Side-chain edits to a minibinder against a Thiofilum NUDIX protein

The target was a NUDIX domain-containing protein from Thiofilum. Its site combined strands bearing nonpolar and small polar side chains, helices with acidic and basic patches, and several loops. The binder was a helical protein of 93 residues. All structures and effects on binding described here were inferred by computation, and none was observed experimentally.

Target sequence: MHFCPECTSSLTQRMIGGAERTVCTAKGCRFIHWNNPTPVVAGIVKLGDEYILARNAAWPEYIYSMITGFLEAGEEPDIAIMRETQEELGLIAEEAKFIGHFIHAKRNQLLIAYLVKAHGTITLNEELTDYKLLTRDELEIYNFEPLKLTATIVKQALLQDVI

Starting binder sequence: RRLNSQEEIDLDIDLLDEVYQQLRQSRTRRQRRRLRRAFRRLLRQLLRRLERSPNPDEQEFARNIRRALRRGSRRRSRFYDKFFSAFMTFWNN

Predicted starting complex, target first:
């Protein structure tokens, strides 16, 4: 059983607005767990004719993936992923082309995915430890295991990135 | 019903997610400080469980997170964002 994140009291179920919702039992605490999905922006960054995969310092050495970040309050998703690209890779992001929406059900996330065209020289920030530059053909056959969602997004991006 | 090791890890992750989302929405310095303490406590619990996991990728993840935390004051708000995003992306295999 989870505890109330505002006051640490126990939680219960109550009908609110026609739906059963988790709420705090404490008198005076108005916490309601709305279970809103967390919006996450994701970017497959294209530098010239190549695609960038990056490895976060937290990941095992064989894991490379796209650029991700949480959407900030008041920030448009395309602006957010371009900002993330500039902060993490040191590149100039020119445009973000929408790939699609994807659900990460286990973590209750809505991923908003973009193909990001960028230029410049890659300079990793302290959050990243390595990167790969892949041609389209190399990316198409890249083994993303165990990252099933990343593999799905990349497949869709390549289908849409017709040259 | 008794939780196995993986179910305990999943619960730790759920609690971390909840605290992190409240931290992102917090409006006062006092609330943020309290939430950061809770997050660090839950994260240490998660890391202890991952270190005992039979899965070597989970063990390596835990070591990498501990290293990042020892270094991680320079971009404090972005560190929480990047750490949690990276953690969540990896953890959903």
């Amino acid at each position: 059983m989870h505890f109330c994140p505002e006051c640490t009291s126990s939680l219960t179920q109550r009908m609110i607005g026609g739906a059963e919702r988790t709420v705090c039992t404490a008198k005076g605490c108005r916490f309601i767990h709305w279970n809103n999905p967390t919006p996450v922006v994701a970017g497959i960054v294209k530098l010239g004719d190549e695609y960038i995969l990056a490895r976060n310092a937290a990941w095992p050495e064989y894991i490379y993936s796209m650029i991700t970040g949480f959407l900030e309050a008041g920030e448009e998703p395309d602006i957010a992923i371009m900002r993330e690209t500039q902060e993490e890779l040191g590149l100039i992001a020119e445009e973000a082309k929408f790939i699609g929406h994807f659900i990460h059900a286990k973590r209750n996330q809505l991923l908003i995915a973009y193909l990001v065209k960028a230029h410049g020289t890659i300079t990793l920030n302290e959050e990243l430890t390595d990167y790969k530059l892949l041609t389209r053909d190399e990316l198409e056959i890249y083994n993303f295991e165990p990252l099933k969602l990343t593999a799905t997004i990349v497949k869709q991006a390549l289908l849409q990135d017709v040259i | 019903r008794r939780l196995n090791s993986q179910e305990e890890i999943d619960l730790d992750i759920d609690l971390l997610d909840e605290v992190y989302q409240q931290l992102r929405q917090s409006r006062t310095r006092r609330q943020r400080r309290r939430l950061r303490r809770a997050f660090r406590r839950l994260l240490r619990q998660l890391l202890r469980r991952l270190e005992r996991s039979p899965n070597p990728d989970e063990q390596e993840f835990a070591r990498n997170i501990r290293r990042a935390l020892r270094r991680g004051s320079r971009r404090r708000s972005r560190f929480y964002d990047k750490f949690f995003s990276a953690f969540m992306t990896f953890w959903n295999n």

Each design was made from the incumbent, the best binder up to that point, and its edits were carried forward only if it became the new incumbent.

The first design combined Q22L and N93D and was predicted to bind more weakly than the start. Binder Gln22 in helix 1 had rested against target Pro5, while the terminal Asn93 had only grazed target Lys106 and Pro146. The variant could not be placed reliably, so the cause remained open.

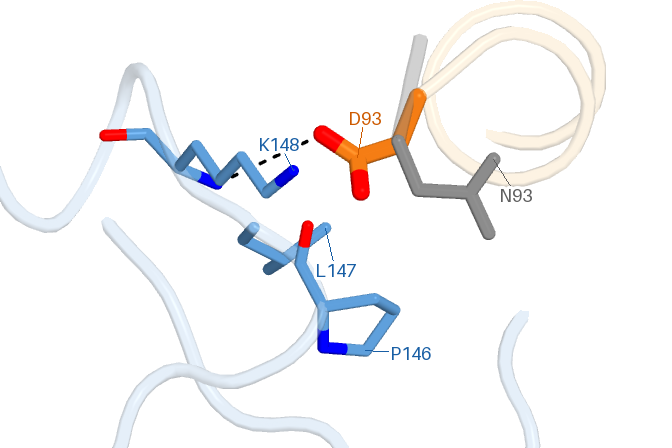
The N93D edit near target Pro146, Leu147 and Lys148, with the old side chain gray, the new one orange and target residues blue. These views use one predicted model apiece and draw its polar contacts as dashes; the text goes by what most predictions agree on, which may be fewer bonds.

Q21K with M88I was predicted to bind more tightly and became the incumbent. In helix 1, binder Lys21 hydrogen-bonded to target Thr38, which glutamine had simply packed against. In helix 4, binder Ile88 lay against target Arg107, whereas methionine had met Gln109. The binder also shifted, gaining among other contacts a salt bridge from its Lys82 to target Glu87, so neither edit could be credited alone.

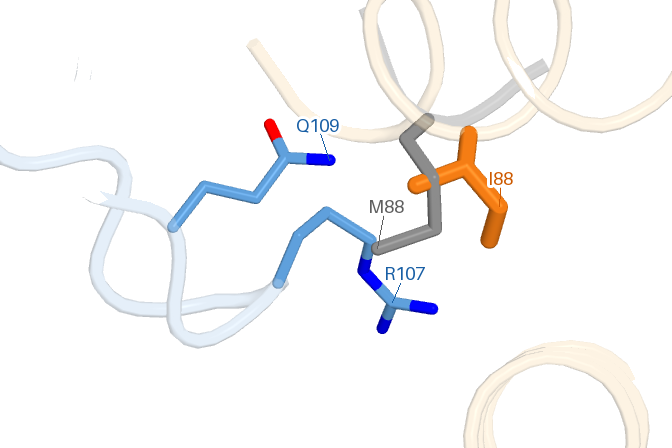
The M88I edit with target Arg107 and Gln109.

A design carrying E18R, S85G, A86M and F90Y was predicted to bind far more weakly. In the incumbent, binder Glu18 touched target Met1, Ser85 touched target Phe70, Ala86 sat against target Asn56, and Phe90 lay among target Trp59, Pro60, Ile63 and Leu147. No dependable complex emerged. Glycine may have loosened helix 4, or the larger side chains may have crowded the interface.

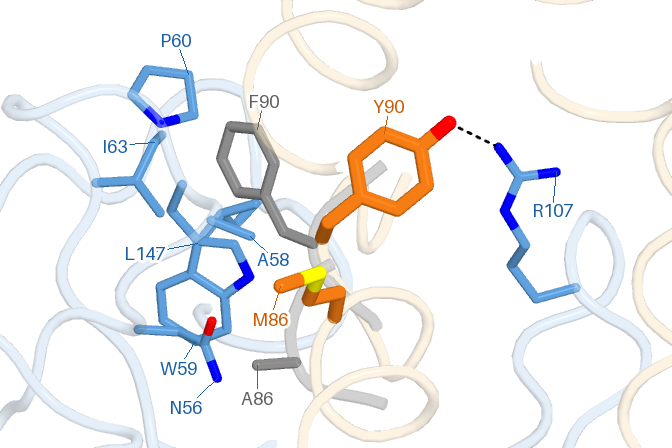
F90Y and A86M among target Asn56, Ala58, Trp59, Pro60, Ile63, Arg107 and Leu147.

With D57F alone, predicted binding was much weaker. Binder Asp57 in helix 3 had packed against target Pro60 and Tyr62 and hydrogen-bonded to the tyrosine. A phenyl ring cannot make that bond, which plausibly contributed, although the variant's placement was uncertain.

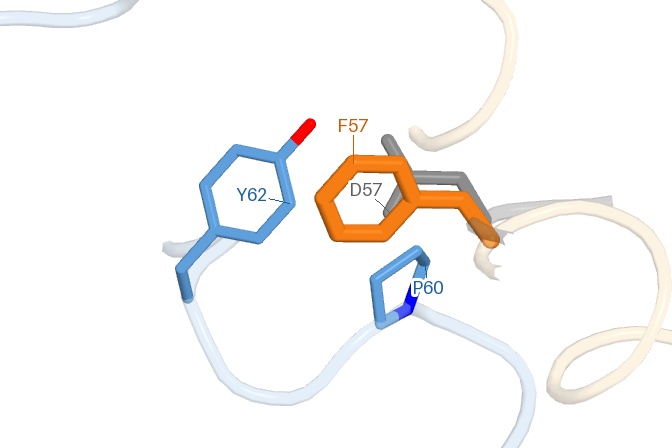
D57F laid onto the earlier design's pose, beside target Pro60 and Tyr62.

The A86G design was predicted to bind more weakly. Binder Ala86 in helix 4 had contacted target Asn56 and made a backbone hydrogen bond to target Trp59. Glycine could in principle keep that bond, so lost methyl packing or a more flexible helix seemed likelier causes, but there was no trustworthy structure to check.

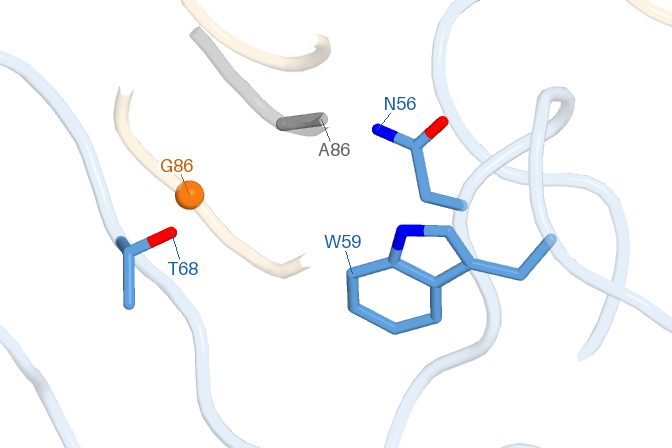
A86G with target Asn56, Trp59 and Thr68.

Pairing K21A with N64V gave a binder predicted to bind far more weakly. Binder Lys21 had hydrogen-bonded to target Thr38, and Asn64 in helix 3 to the backbone of target Ala58 and Trp59. Neither new side chain can form such bonds. The modelled arrangement was unreliable, and the two losses could not be separated.

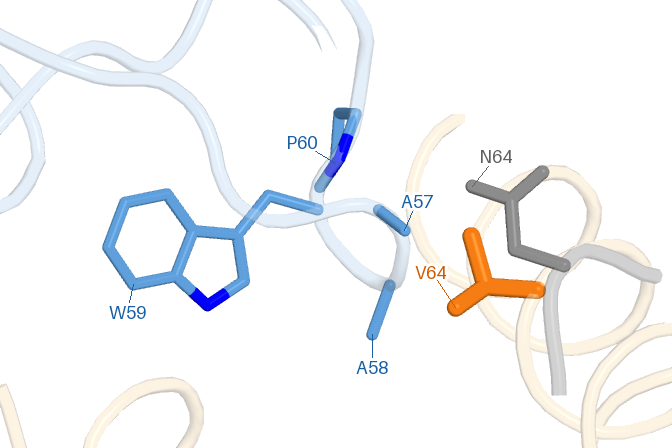
N64V superimposed on the earlier design's pose, with target Ala57, Ala58, Trp59 and Pro60.

Y20D and K21N together also weakened predicted binding greatly. Binder Tyr20 had lain against target Phe70, next to the bond between binder Lys21 and target Thr38. Aspartate is a poor partner for a nonpolar ring, and asparagine may have been too short to reach the threonine, though the new contacts could not be determined.

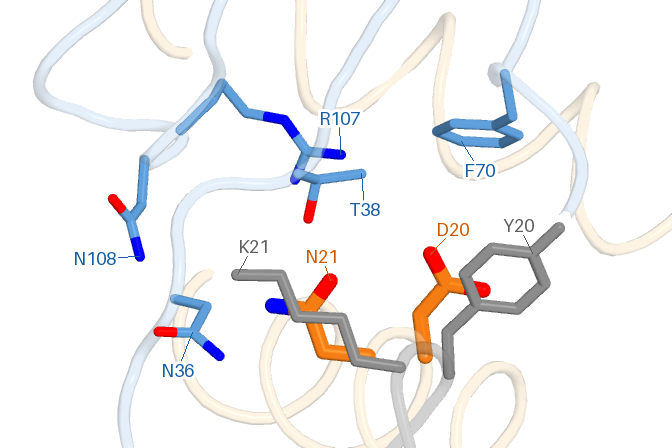
K21N and Y20D near target Asn36, Thr38, Phe70, Arg107 and Asn108.

The design with K21Q and Q22L was predicted to bind much more weakly. It restored the original glutamine at binder position 21, giving up the lysine that bonded to target Thr38, and altered the neighbor touching target Pro5. Its position on the target was unresolved. Both designs containing Leu22 had now fared poorly, as had all those replacing Lys21, but neither change was tested alone.

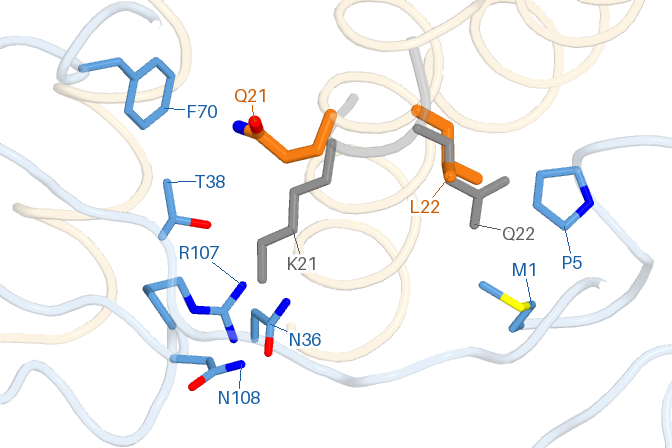
Q22L and K21Q laid onto the earlier design's pose, with target residues including Met1, Pro5, Asn36 and Thr38.

R24Q, Q31A, S85K and N92D produced a design predicted to bind more tightly, and all were kept. In helix 4, binder Ser85 had touched only target Phe70. Lys85 packed along target Gly69 and Phe70 and formed salt bridges with target Glu84, Glu88 and Glu127, a natural fit for a long aliphatic chain ending in a positive charge. Binder position 92 moved from target Lys106 to His104, making a backbone hydrogen bond there. Binder Gln24 had no stable contact, and Ala31 gave up a hydrogen bond to the backbone of target Pro5. The lysine was the most plausible contributor, but it was not isolated.

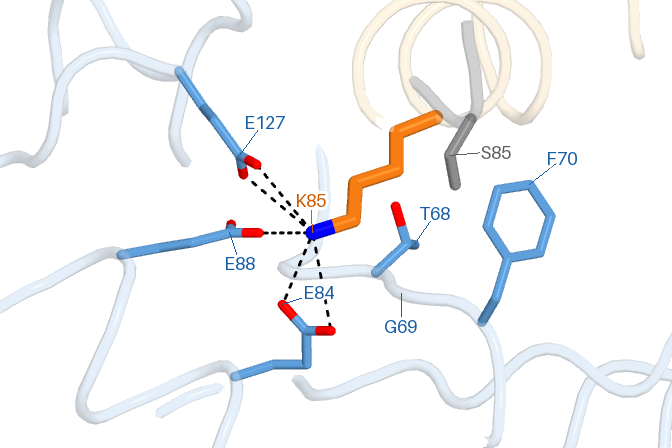
S85K with target Thr68, Gly69, Phe70, Glu84, Glu88 and Glu127.

Adding A38Q, F61M, F84S and T89F tightened predicted binding again and gave a new incumbent. Binder Thr89 had contacted target Trp59, Ser65 and Leu147, whereas Phe89 reached target Trp59, Met66, Thr68 and Leu111, perhaps filling this largely nonpolar surface better. Binder Met61 extended its position's contact from target Ala58 to Trp59 and Pro60, and Gln38 in helix 2 gained a hydrogen bond to target His2. Binder Ser84 still touched target Phe70, suggesting that a ring was not essential at position 84.

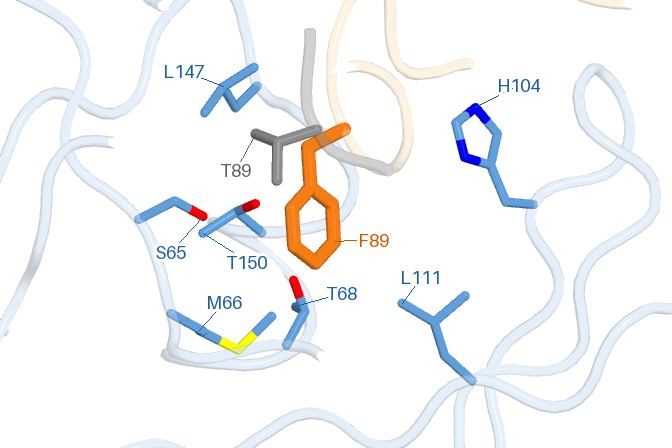
T89F amid target Ser65, Met66, Thr68, His104, Leu111, Leu147 and Thr150.

The single edit D17H was predicted to make the binder bind more tightly and was retained. In helix 1, binder Asp17 had brushed target Arg107, and His17 made similarly marginal contact with target Phe70 and Gln109. Binder Asp92 lost a hydrogen bond to the backbone of target Leu149. These contacts did not explain the gain.

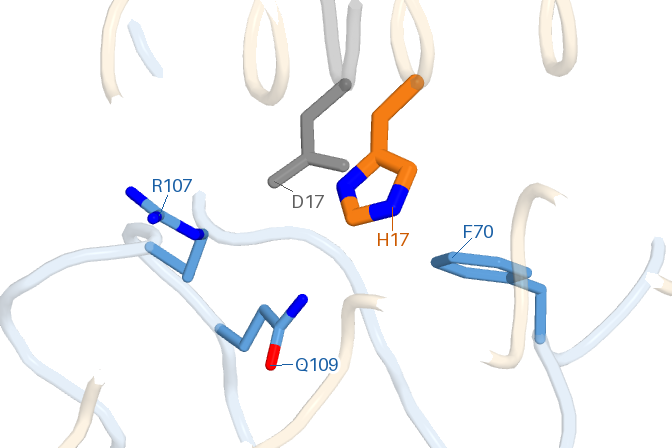
D17H near target Phe70, Arg107 and Gln109.

With E60K, the binder was predicted to bind more weakly. Binder Glu60 in helix 3 lay close to the like-charged target Glu61, but it also hydrogen-bonded to that residue's backbone and packed against target Pro60. Lysine only skimmed the proline. The lost contacts apparently outweighed any relief of repulsion.

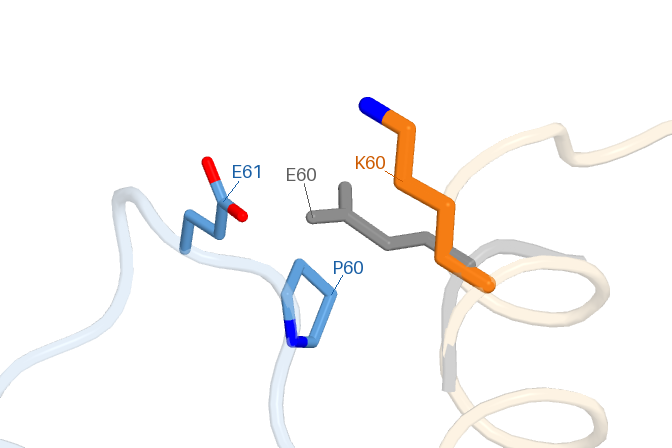
E60K beside target Pro60 and Glu61.

The combination of D10E, D14T, Q24M and D57Q was predicted to bind more weakly than the incumbent. Binder Glu10 preserved the salt bridges to target Lys106 and Arg107, and Met24 made no lasting contact. Binder Thr14 lost the bridge to target Arg107, Gln57 kept target Pro60 but lost Tyr62, and binder Lys21 lost its bond to target Thr38. The result agreed with D57F in suggesting a role for aspartate at position 57, without singling it out.

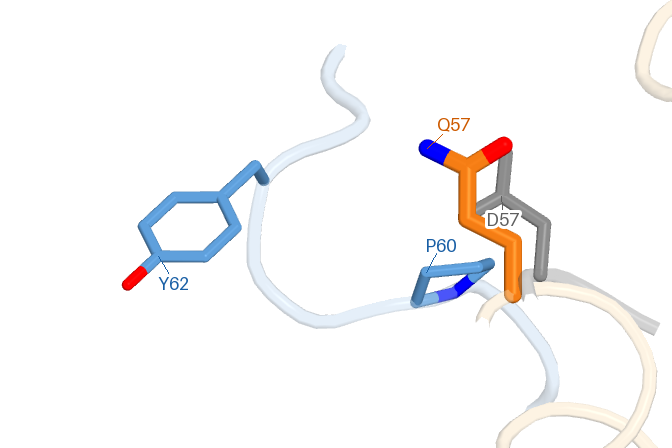
D57Q beside target Pro60 and Tyr62.

When I13F accompanied E60K, predicted binding was far weaker. Binder Phe13 in helix 1 lay against target Arg107, as isoleucine had, and binder Lys60 this time formed a salt bridge with target Glu61. As before, however, the backbone hydrogen bond and firm packing against target Pro60 were gone. A new charge pair thus did not guarantee a gain, and the contacts left the size of the drop unexplained.

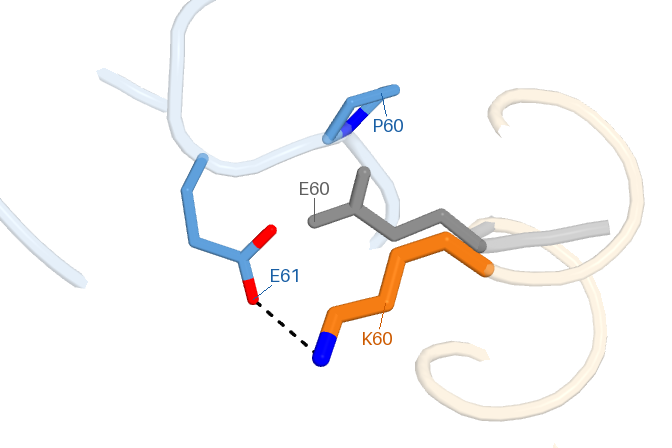
E60K with target Pro60 and Glu61.

The D14N and T28N design was predicted to bind more tightly and replaced the incumbent. Binder Asn14 exchanged the salt bridge with target Arg107 for packing and a hydrogen bond, and also bonded to the backbone of target Lys106. Unlike threonine, it stayed engaged, suggesting that contact mattered more than charge here. In a binder loop, Asn28 bonded to the backbone of target Glu6, where Thr28 had made no consistent contact, and binder Ser26 gained a bond to the backbone of target Pro5. Either edit could have supplied the benefit.

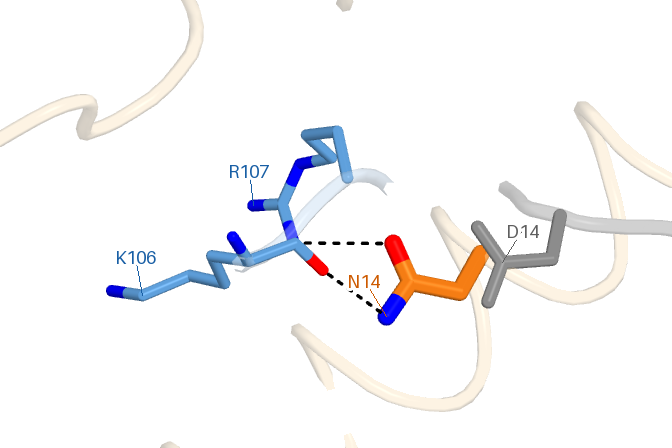
D14N with target Lys106 and Arg107.

I88M with F90R was predicted to bind more weakly. Binder Met88 still touched target Val40 and Phe70, but traded Thr68 for Gly69 and lost the backbone hydrogen bond to target His104. Binder Phe90 had made a backbone hydrogen bond to target Arg107, whereas Arg90 had no stable partner. The side-chain changes may therefore have displaced the backbone at the end of helix 4.

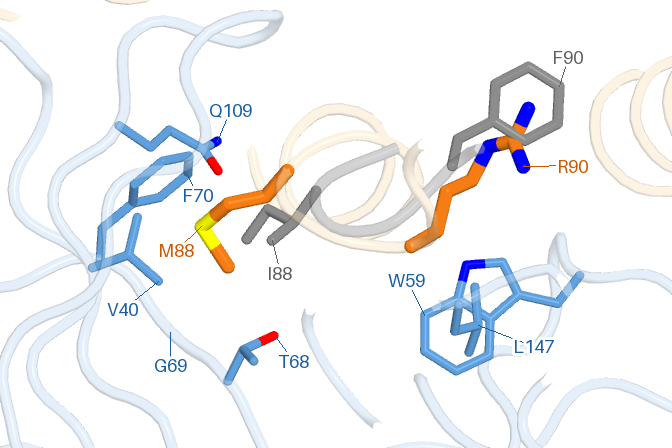
I88M and F90R with target Val40, Trp59, Thr68, Gly69, Phe70, Gln109 and Leu147.

The best design overall was the one that introduced D14N and T28N. It also carried D17H, Q21K, R24Q, Q31A, A38Q, F61M, F84S, S85K, M88I, T89F and N92D. It was predicted to bind far more tightly than the start, with a confidently modelled interface.

Final binder sequence: RRLNSQEEIDLDINLLHEVYKQLQQSRNRRARRRLRRQFRRLLRQLLRRLERSPNPDEQEMARNIRRALRRGSRRRSRFYDKFSKAFIFFWDN

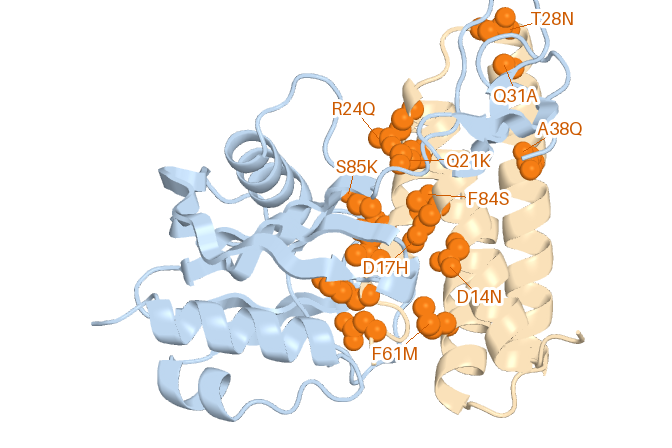
The whole final complex, with the target pale blue, the binder pale orange and side chains that differ from the start as orange spheres.

Against this target, the predictions favored a binder whose helix 4 offered lysine at position 85 to target Glu84, Glu88 and Glu127, isoleucine at 88 to target Val40, Thr68 and Phe70, and an aromatic ring at 89 to target Met66, Thr68 and Leu111, with alanine kept at 86. In helix 3, they favored hydrogen bonding from binder Asp57, Glu60 and Asn64 to the target loop spanning Ala58 to Tyr62. In helix 1, they favored an acid at 10 and asparagine at 14 facing target Lys106 and Arg107, histidine at 17, tyrosine at 20 against target Phe70, and lysine at 21 near target Asn36 and Thr38, followed by a polar loop reaching the backbone of target Pro5 and Glu6. Most of these preferences came from grouped edits and remained tentative. The clearest changes to avoid, each tested alone, were phenylalanine at binder position 57, lysine at 60 and glycine at 86. More broadly, the predictions disfavored giving up an existing hydrogen bond for extra nonpolar bulk or a seemingly better charge match.